# A nanobody against ribosome modulation factor

Let's begin with the surface the nanobody covers on ribosome modulation factor from Paenarthrobacter. It is mostly helical, with a loop alongside. Aromatic and small nonpolar side chains make up one part, with acidic and basic residues close by. Every structure and outcome here comes from prediction rather than experiment.

The target sequence, possibly a single domain of the protein: MSPTLSNAEILRCQQEGYNAYLEGKQPRACPYKLGTPEGEAMGDAWFRGYAASKTDRAKANKASEQTGSQ

The starting nanobody: QVQLQESGGGLVQAGDSLRLSCAASGRTSSIYTVGWFRQAPGKEREFVAGIILELGLTHYADFVKGRFTISRDNVKNTVYLQMNSLKPEDTAVYYCAATNKMTFSSNAERYNYWGQGTQVTVSS

Numbering runs sequentially along each chain, rather than by an antibody scheme. At the start, the nanobody's CDR2 loop lies against target P27, R28, L34, F47, Y50 and A51, while CDR3 reaches target E40 and D44 and their surroundings. Replacements are always in the nanobody, and each variant is compared with the parent, the best design up to that point.

## 1. I52M/T103R/S105R

In CDR2, I52 rests on target F47. In CDR3, T103 lies against target E40 and D44, and S105 hydrogen-bonds to that same E40.

The variant underperforms in silico, and we keep the parent. No reliable pose emerges. Arginines look attractive beside two acids, but they may be too long for positions already so close to the target.

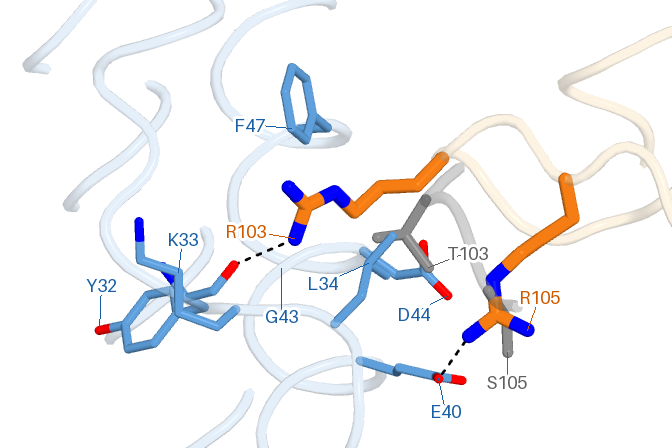
T103R and S105R near target E40, D44 and F47, with old side chains gray, new ones orange and target residues blue. Each close-up shows one of several predicted models, with close polar atoms joined by dashes; some don't hold up in repeat predictions, and the text doesn't count them.

## 2. M102H

M102, in CDR3, makes a backbone hydrogen bond with target D44 and leans on target F47, R48 and A51.

The calculation strongly disfavors this replacement, and the nanobody cannot be placed with confidence. Perhaps, with the surrounding loops as they are, a rigid ring cannot follow the path of a flexible methionine.

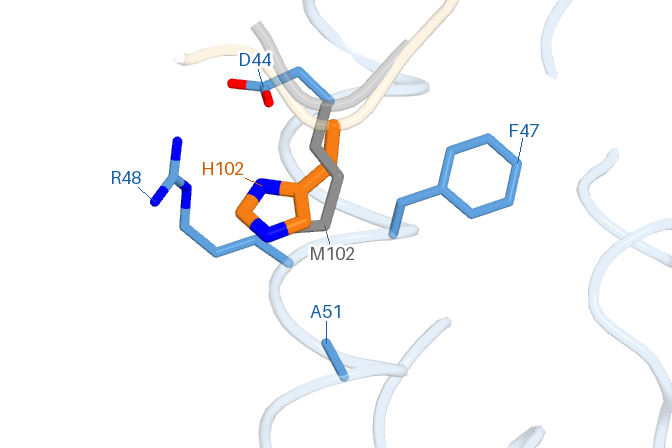
M102H with target D44, F47, R48 and A51.

## 3. Y32E/K101R/S106L

The nanobody's Y32, in CDR1, only grazes target R48. In CDR3, K101 lies against target D44, and S106 has no consistent partner.

Predicted binding is essentially unchanged, so the parent stays. E32 still only grazes R48, R101 brushes target A41, D44 and R48, and L106 brushes target G35 and E40. Nanobody R110 loses its salt bridge to E40. None of the new side chains engages firmly, which may explain the lack of gain.

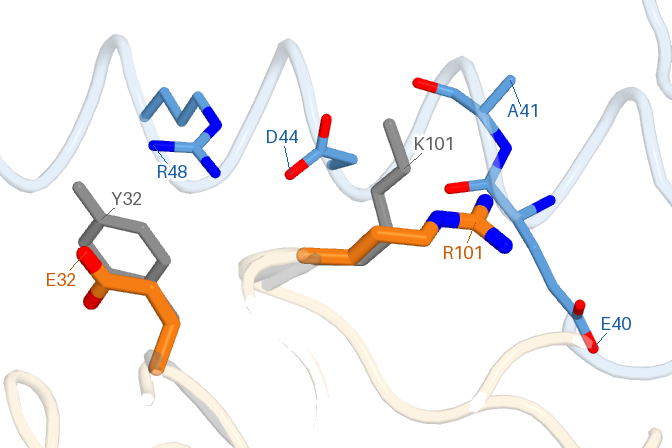
K101R and Y32E with target E40, A41, D44 and R48.

## 4. T103F/F104Y/S105K

Here three consecutive CDR3 residues change. T103 touches target E40 and D44, F104 touches target L34, and S105 hydrogen-bonds to target E40.

The combination is expected to hurt badly, and it yields no trustworthy pose. As in variant 1, both small hydroxyl residues beside the acids become large ones, so crowding is a plausible cause.

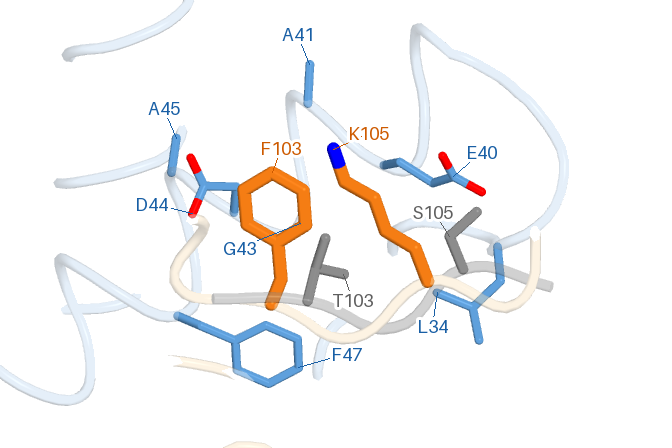
T103F and S105K, overlaid on the parent's pose, near target E40, D44 and F47.

## 5. Y32H/L55F/F104Y

Nanobody Y32 skims target R48, L55 in CDR2 covers target F47, Y50 and A51, and F104 meets target L34.

The calculation rates this about level with the parent, which we retain. F55 keeps the leucine's partners and adds target P27, while H32 and Y104 behave like their predecessors. Nanobody H59 loses touch with L34. The nonpolar patch appears to have room for a ring at 55, and F104Y looks an unlikely sole cause of variant 4's result.

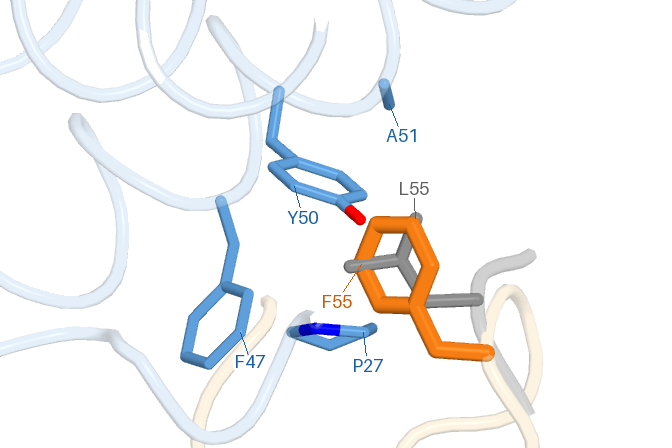
L55F with target P27, F47, Y50 and A51.

## 6. I52F/L55A/L57I

All three CDR2 residues touch target F47. L55 also reaches target Y50 and A51, and L57 reaches target P27 and R28.

This variant is predicted to bind far more weakly, with no dependable pose. All three positions remain hydrophobic, so shape probably matters too: 52 grows, 55 shrinks, and 57 branches closer to the backbone. We cannot separate their effects.

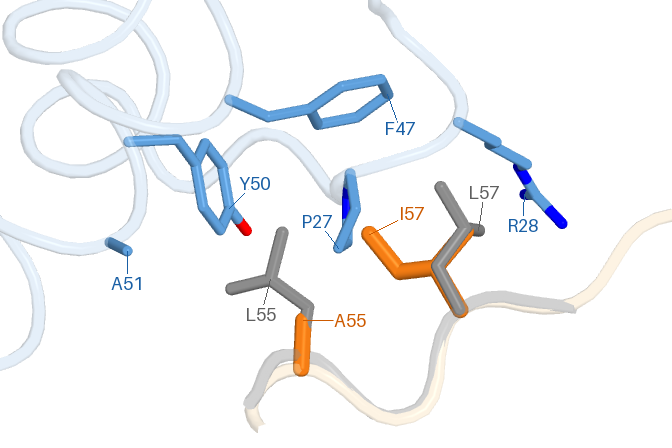
L57I and L55A, overlaid on the parent's pose, with target P27, R28, F47, Y50 and A51.

## 7. Y32K/N100D/S105G

Nanobody Y32 lightly contacts target R48, and N100 in CDR3 makes a backbone hydrogen bond with that arginine. S105 bonds to target E40.

These replacements are predicted to diminish binding, and the pose becomes uncertain. Glycine removes the hydroxyl that could bond to E40, and lysine puts a like charge near R48. Either might contribute, as might the new aspartate.

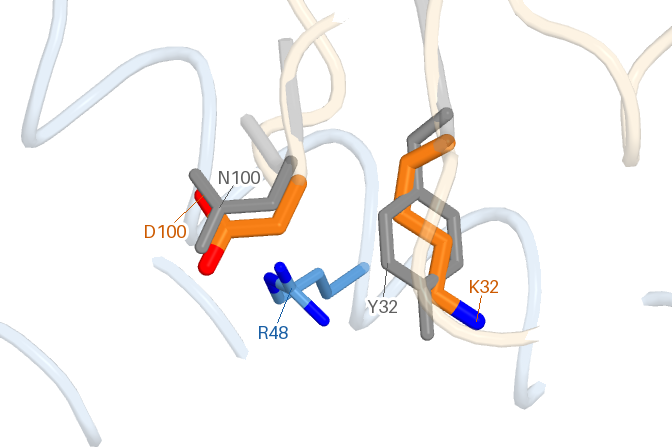
N100D and Y32K beside target R48.

## 8. L57Y/M102H/F104R

L57 sits on target P27, R28 and F47. M102 sits on target F47, R48 and A51, with its backbone bond to D44, and F104 touches target L34.

The variant outperforms the parent in silico and takes its place. Y57 and H102 keep the old packing partners, although the backbone bond at 102 goes. R104 lies along L34 and F47 and hydrogen-bonds to the backbone of target Y32. Arginine plausibly suits this spot by offering a nonpolar stem and a polar tip.

Other contacts shift too. Nanobody E54 gains a backbone hydrogen bond with target K54, and T103 leaves E40 and hydrogen-bonds to D44. Nanobody H59 loses L34, and N100 loses its bond to R48. Notice that M102H, strongly disfavored alone, is accepted here, so its effect apparently depends on its company.

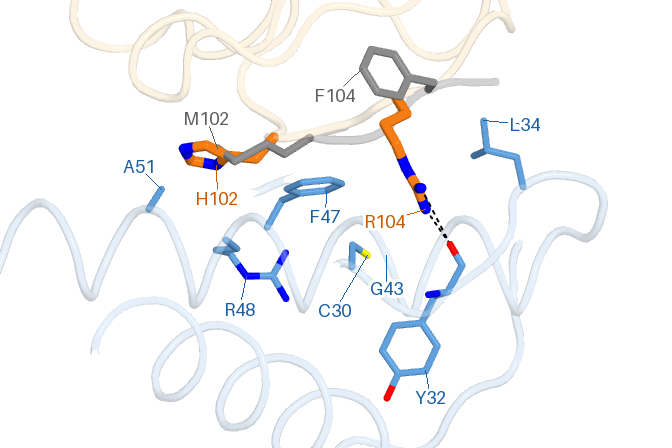
M102H and F104R with target Y32, L34, F47, R48 and A51.

## 9. L55K/Y57R/T103S

L55 covers target F47, Y50 and A51, and Y57 covers target P27, R28 and F47. T103 now hydrogen-bonds to target D44.

Predicted binding drops sharply, and no convincing pose is found. Two positive charges arrive on a largely nonpolar patch bordered by target R28 and K54, a likely mismatch. Serine keeps a hydroxyl at 103, but we cannot tell here whether that suffices.

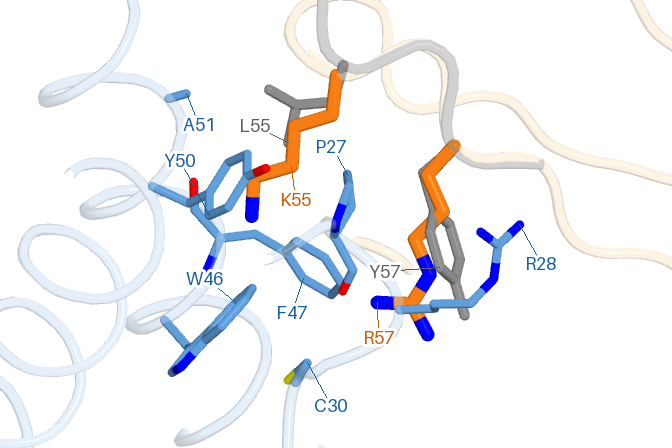
L55K and Y57R, overlaid on the parent's pose, with target P27, R28, F47, Y50 and A51.

## 10. T103V

Threonine 103, hydrogen-bonded to target D44, becomes valine, which has nearly the same shape with a methyl in place of the hydroxyl.

This one replacement is heavily disfavored by the calculation, and the pose is no longer reliable. Since size hardly changes, the natural inference is that the hydroxyl matters, and that a methyl is a poor neighbor for the carboxylate.

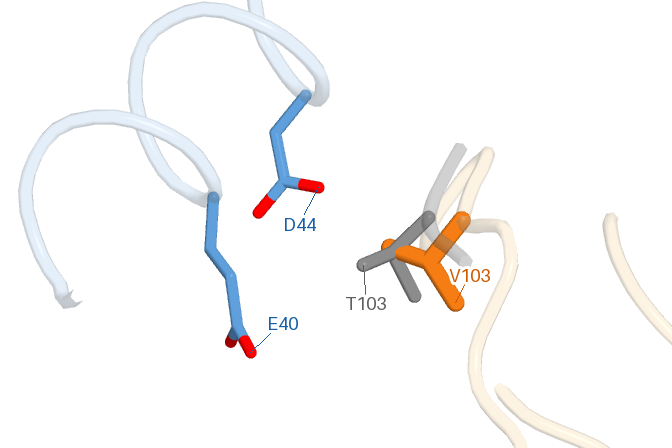
T103V beside target E40 and D44.

## 11. L55I/H59F/H102V

L55 rests on target F47, Y50 and A51, and H102 on target F47, R48 and A51. H59, in CDR2, has no lasting contact.

The variant underperforms in silico, so the parent remains. I55 keeps the same partners and F59 finds none, while V102 loses A51. Nanobody E54 gains a hydrogen bond to target T55, and R104 a backbone bond with target D44, but framework R72 comes close to target K54. That pairing of like charges and the thinner packing at 102 may outweigh the new bonds.

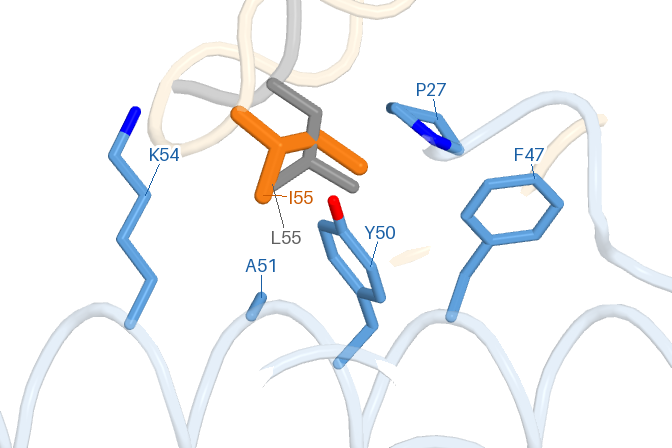
L55I with target P27, F47, Y50, A51 and K54.

## 12. N100S

N100, at the start of the contacting stretch of CDR3, has no steady target partner in this parent.

Serine here is predicted to boost binding, and it is carried forward. S100 has no steady partner either, so contacts don't explain the gain. A smaller side chain might help the loop settle, but that is speculation.

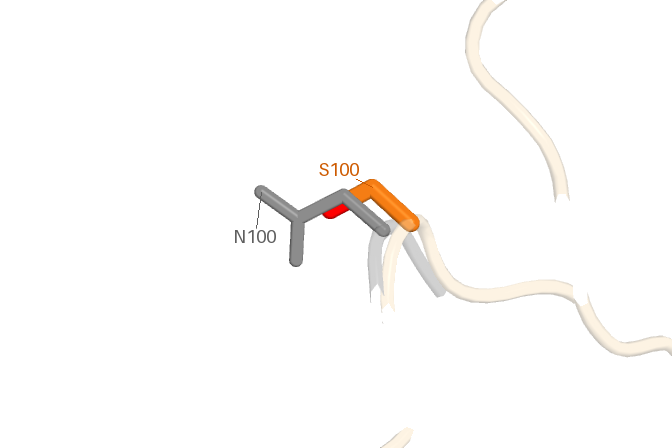
N100S, with no target residue close enough to draw.

## 13. I52M/E54W/L55S

Back in CDR2, I52 touches target F47, and E54 has its backbone bond with target K54. L55 now rests on target Y50 and A51.

The calculation comes down firmly against this set and gives no credible pose. Serine gives up nonpolar surface, while tryptophan adds bulk and removes a negative charge beside a lysine. Several causes could be acting together.

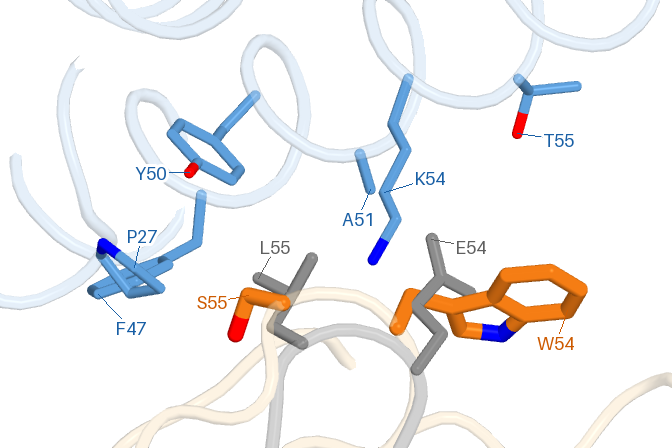
L55S and E54W near target F47, Y50, A51 and K54.

## 14. Y57L/T103V/R104F

Y57 lies on target P27, R28 and F47, and T103 bonds to target D44. R104 lies along target L34 and F47 and bonds to the backbone of target Y32.

Much weaker binding is predicted, with no settled pose. Positions 57 and 104 revert around H102, recalling variant 2. But T103V was already heavily disfavored alone, so we learn little about the reversions.

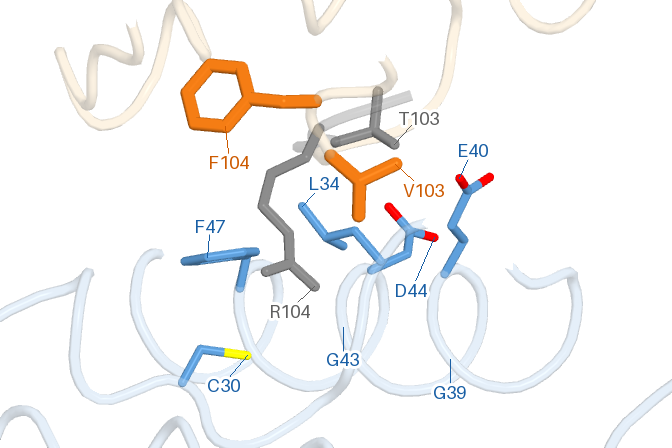
R104F and T103V near target L34, E40, D44 and F47.

## 15. H102M/T103I/R104F

H102 contacts target F47, R48 and A51. Next to it, T103 bonds to target D44, and R104 reaches target L34, F47 and the backbone of target Y32.

The variant underperforms by a wide margin in silico, and its placement is uncertain. M102 and F104 coexisted in the starting design, so suspicion falls on isoleucine, which lacks the hydroxyl just as valine does. Losing the arginine's hydrogen bond may add to the cost.

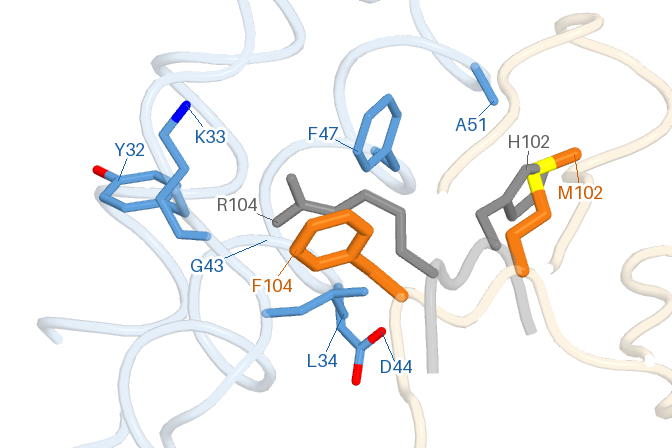
R104F and H102M near target Y32, L34, D44, F47 and A51.

## 16. E54W

Now nanobody E54, with its backbone hydrogen bond to target K54, is replaced on its own.

Tryptophan is expected to hurt considerably, and we keep the parent. W54 merely brushes target P27 and K54, the bond disappears, and H102 loses target R48. A backbone bond need not depend on the side chain, so the bulky ring may be displacing the loop, or the negative charge may be missed. This replacement could also account for variant 13.

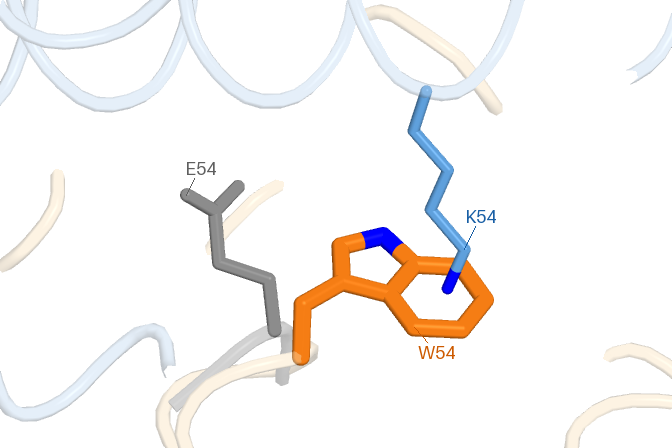
E54W beside target K54, with the old binder overlaid on the new pose.

## 17. K101R/S106G/A108P

K101, S106 and A108 all belong to CDR3, and none holds a steady target contact in this parent.

The variant is predicted to bind more tightly and becomes the parent. R101 forms a salt bridge with target D44, while nanobody R110 gives up one it had with that aspartate. G106 and P108 make no steady contact but may reshape the loop. K101R also appeared in variant 3, with no bridge and no gain, so the arginine cannot take sole credit.

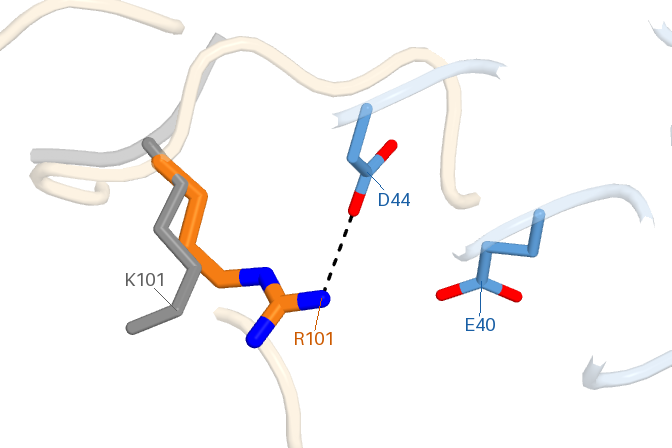
K101R with target E40 and D44.

## What this target wants

The best design overall is variant 17: QVQLQESGGGLVQAGDSLRLSCAASGRTSSIYTVGWFRQAPGKEREFVAGIILELGYTHYADFVKGRFTISRDNVKNTVYLQMNSLKPEDTAVYYCAATSRHTRSGNPERYNYWGQGTQVTVSS

It carries L57Y/N100S/K101R/M102H/F104R/S106G/A108P and far outperforms the starting nanobody in silico, although confidence in its modelled interface is only moderate.

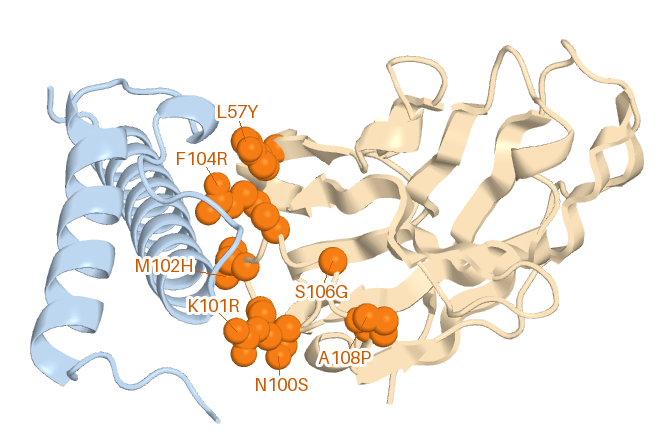
The final complex, with the target pale blue, the nanobody pale orange and side chains that differ from the start as orange spheres.

The predictions favor a fitted cover over target F47 and its neighbors P27, Y50 and A51. The nanobody supplies isoleucine at 52, a sizable hydrophobic residue at 55, tyrosine at 57 and histidine at 102. That histidine is favored only as part of a set with Y57 and R104, whose arginine spans target L34 and F47 and bonds to the backbone of target Y32.

At the target's acids, the predictions favor small hydroxyl groups close in, with T103 on D44 and S105 on E40, and arginines reaching from 101 to D44 and from 110 to E40. They also favor keeping nanobody E54 beside target K54, and serine over asparagine at 100.

The clearest things to avoid are valine at 103 and tryptophan at 54, each disfavored on its own. On the less direct evidence of combined replacements, the predictions also argue against bulky residues at 103 and 105, small or charged residues at 55, and positive charge over the nonpolar patch.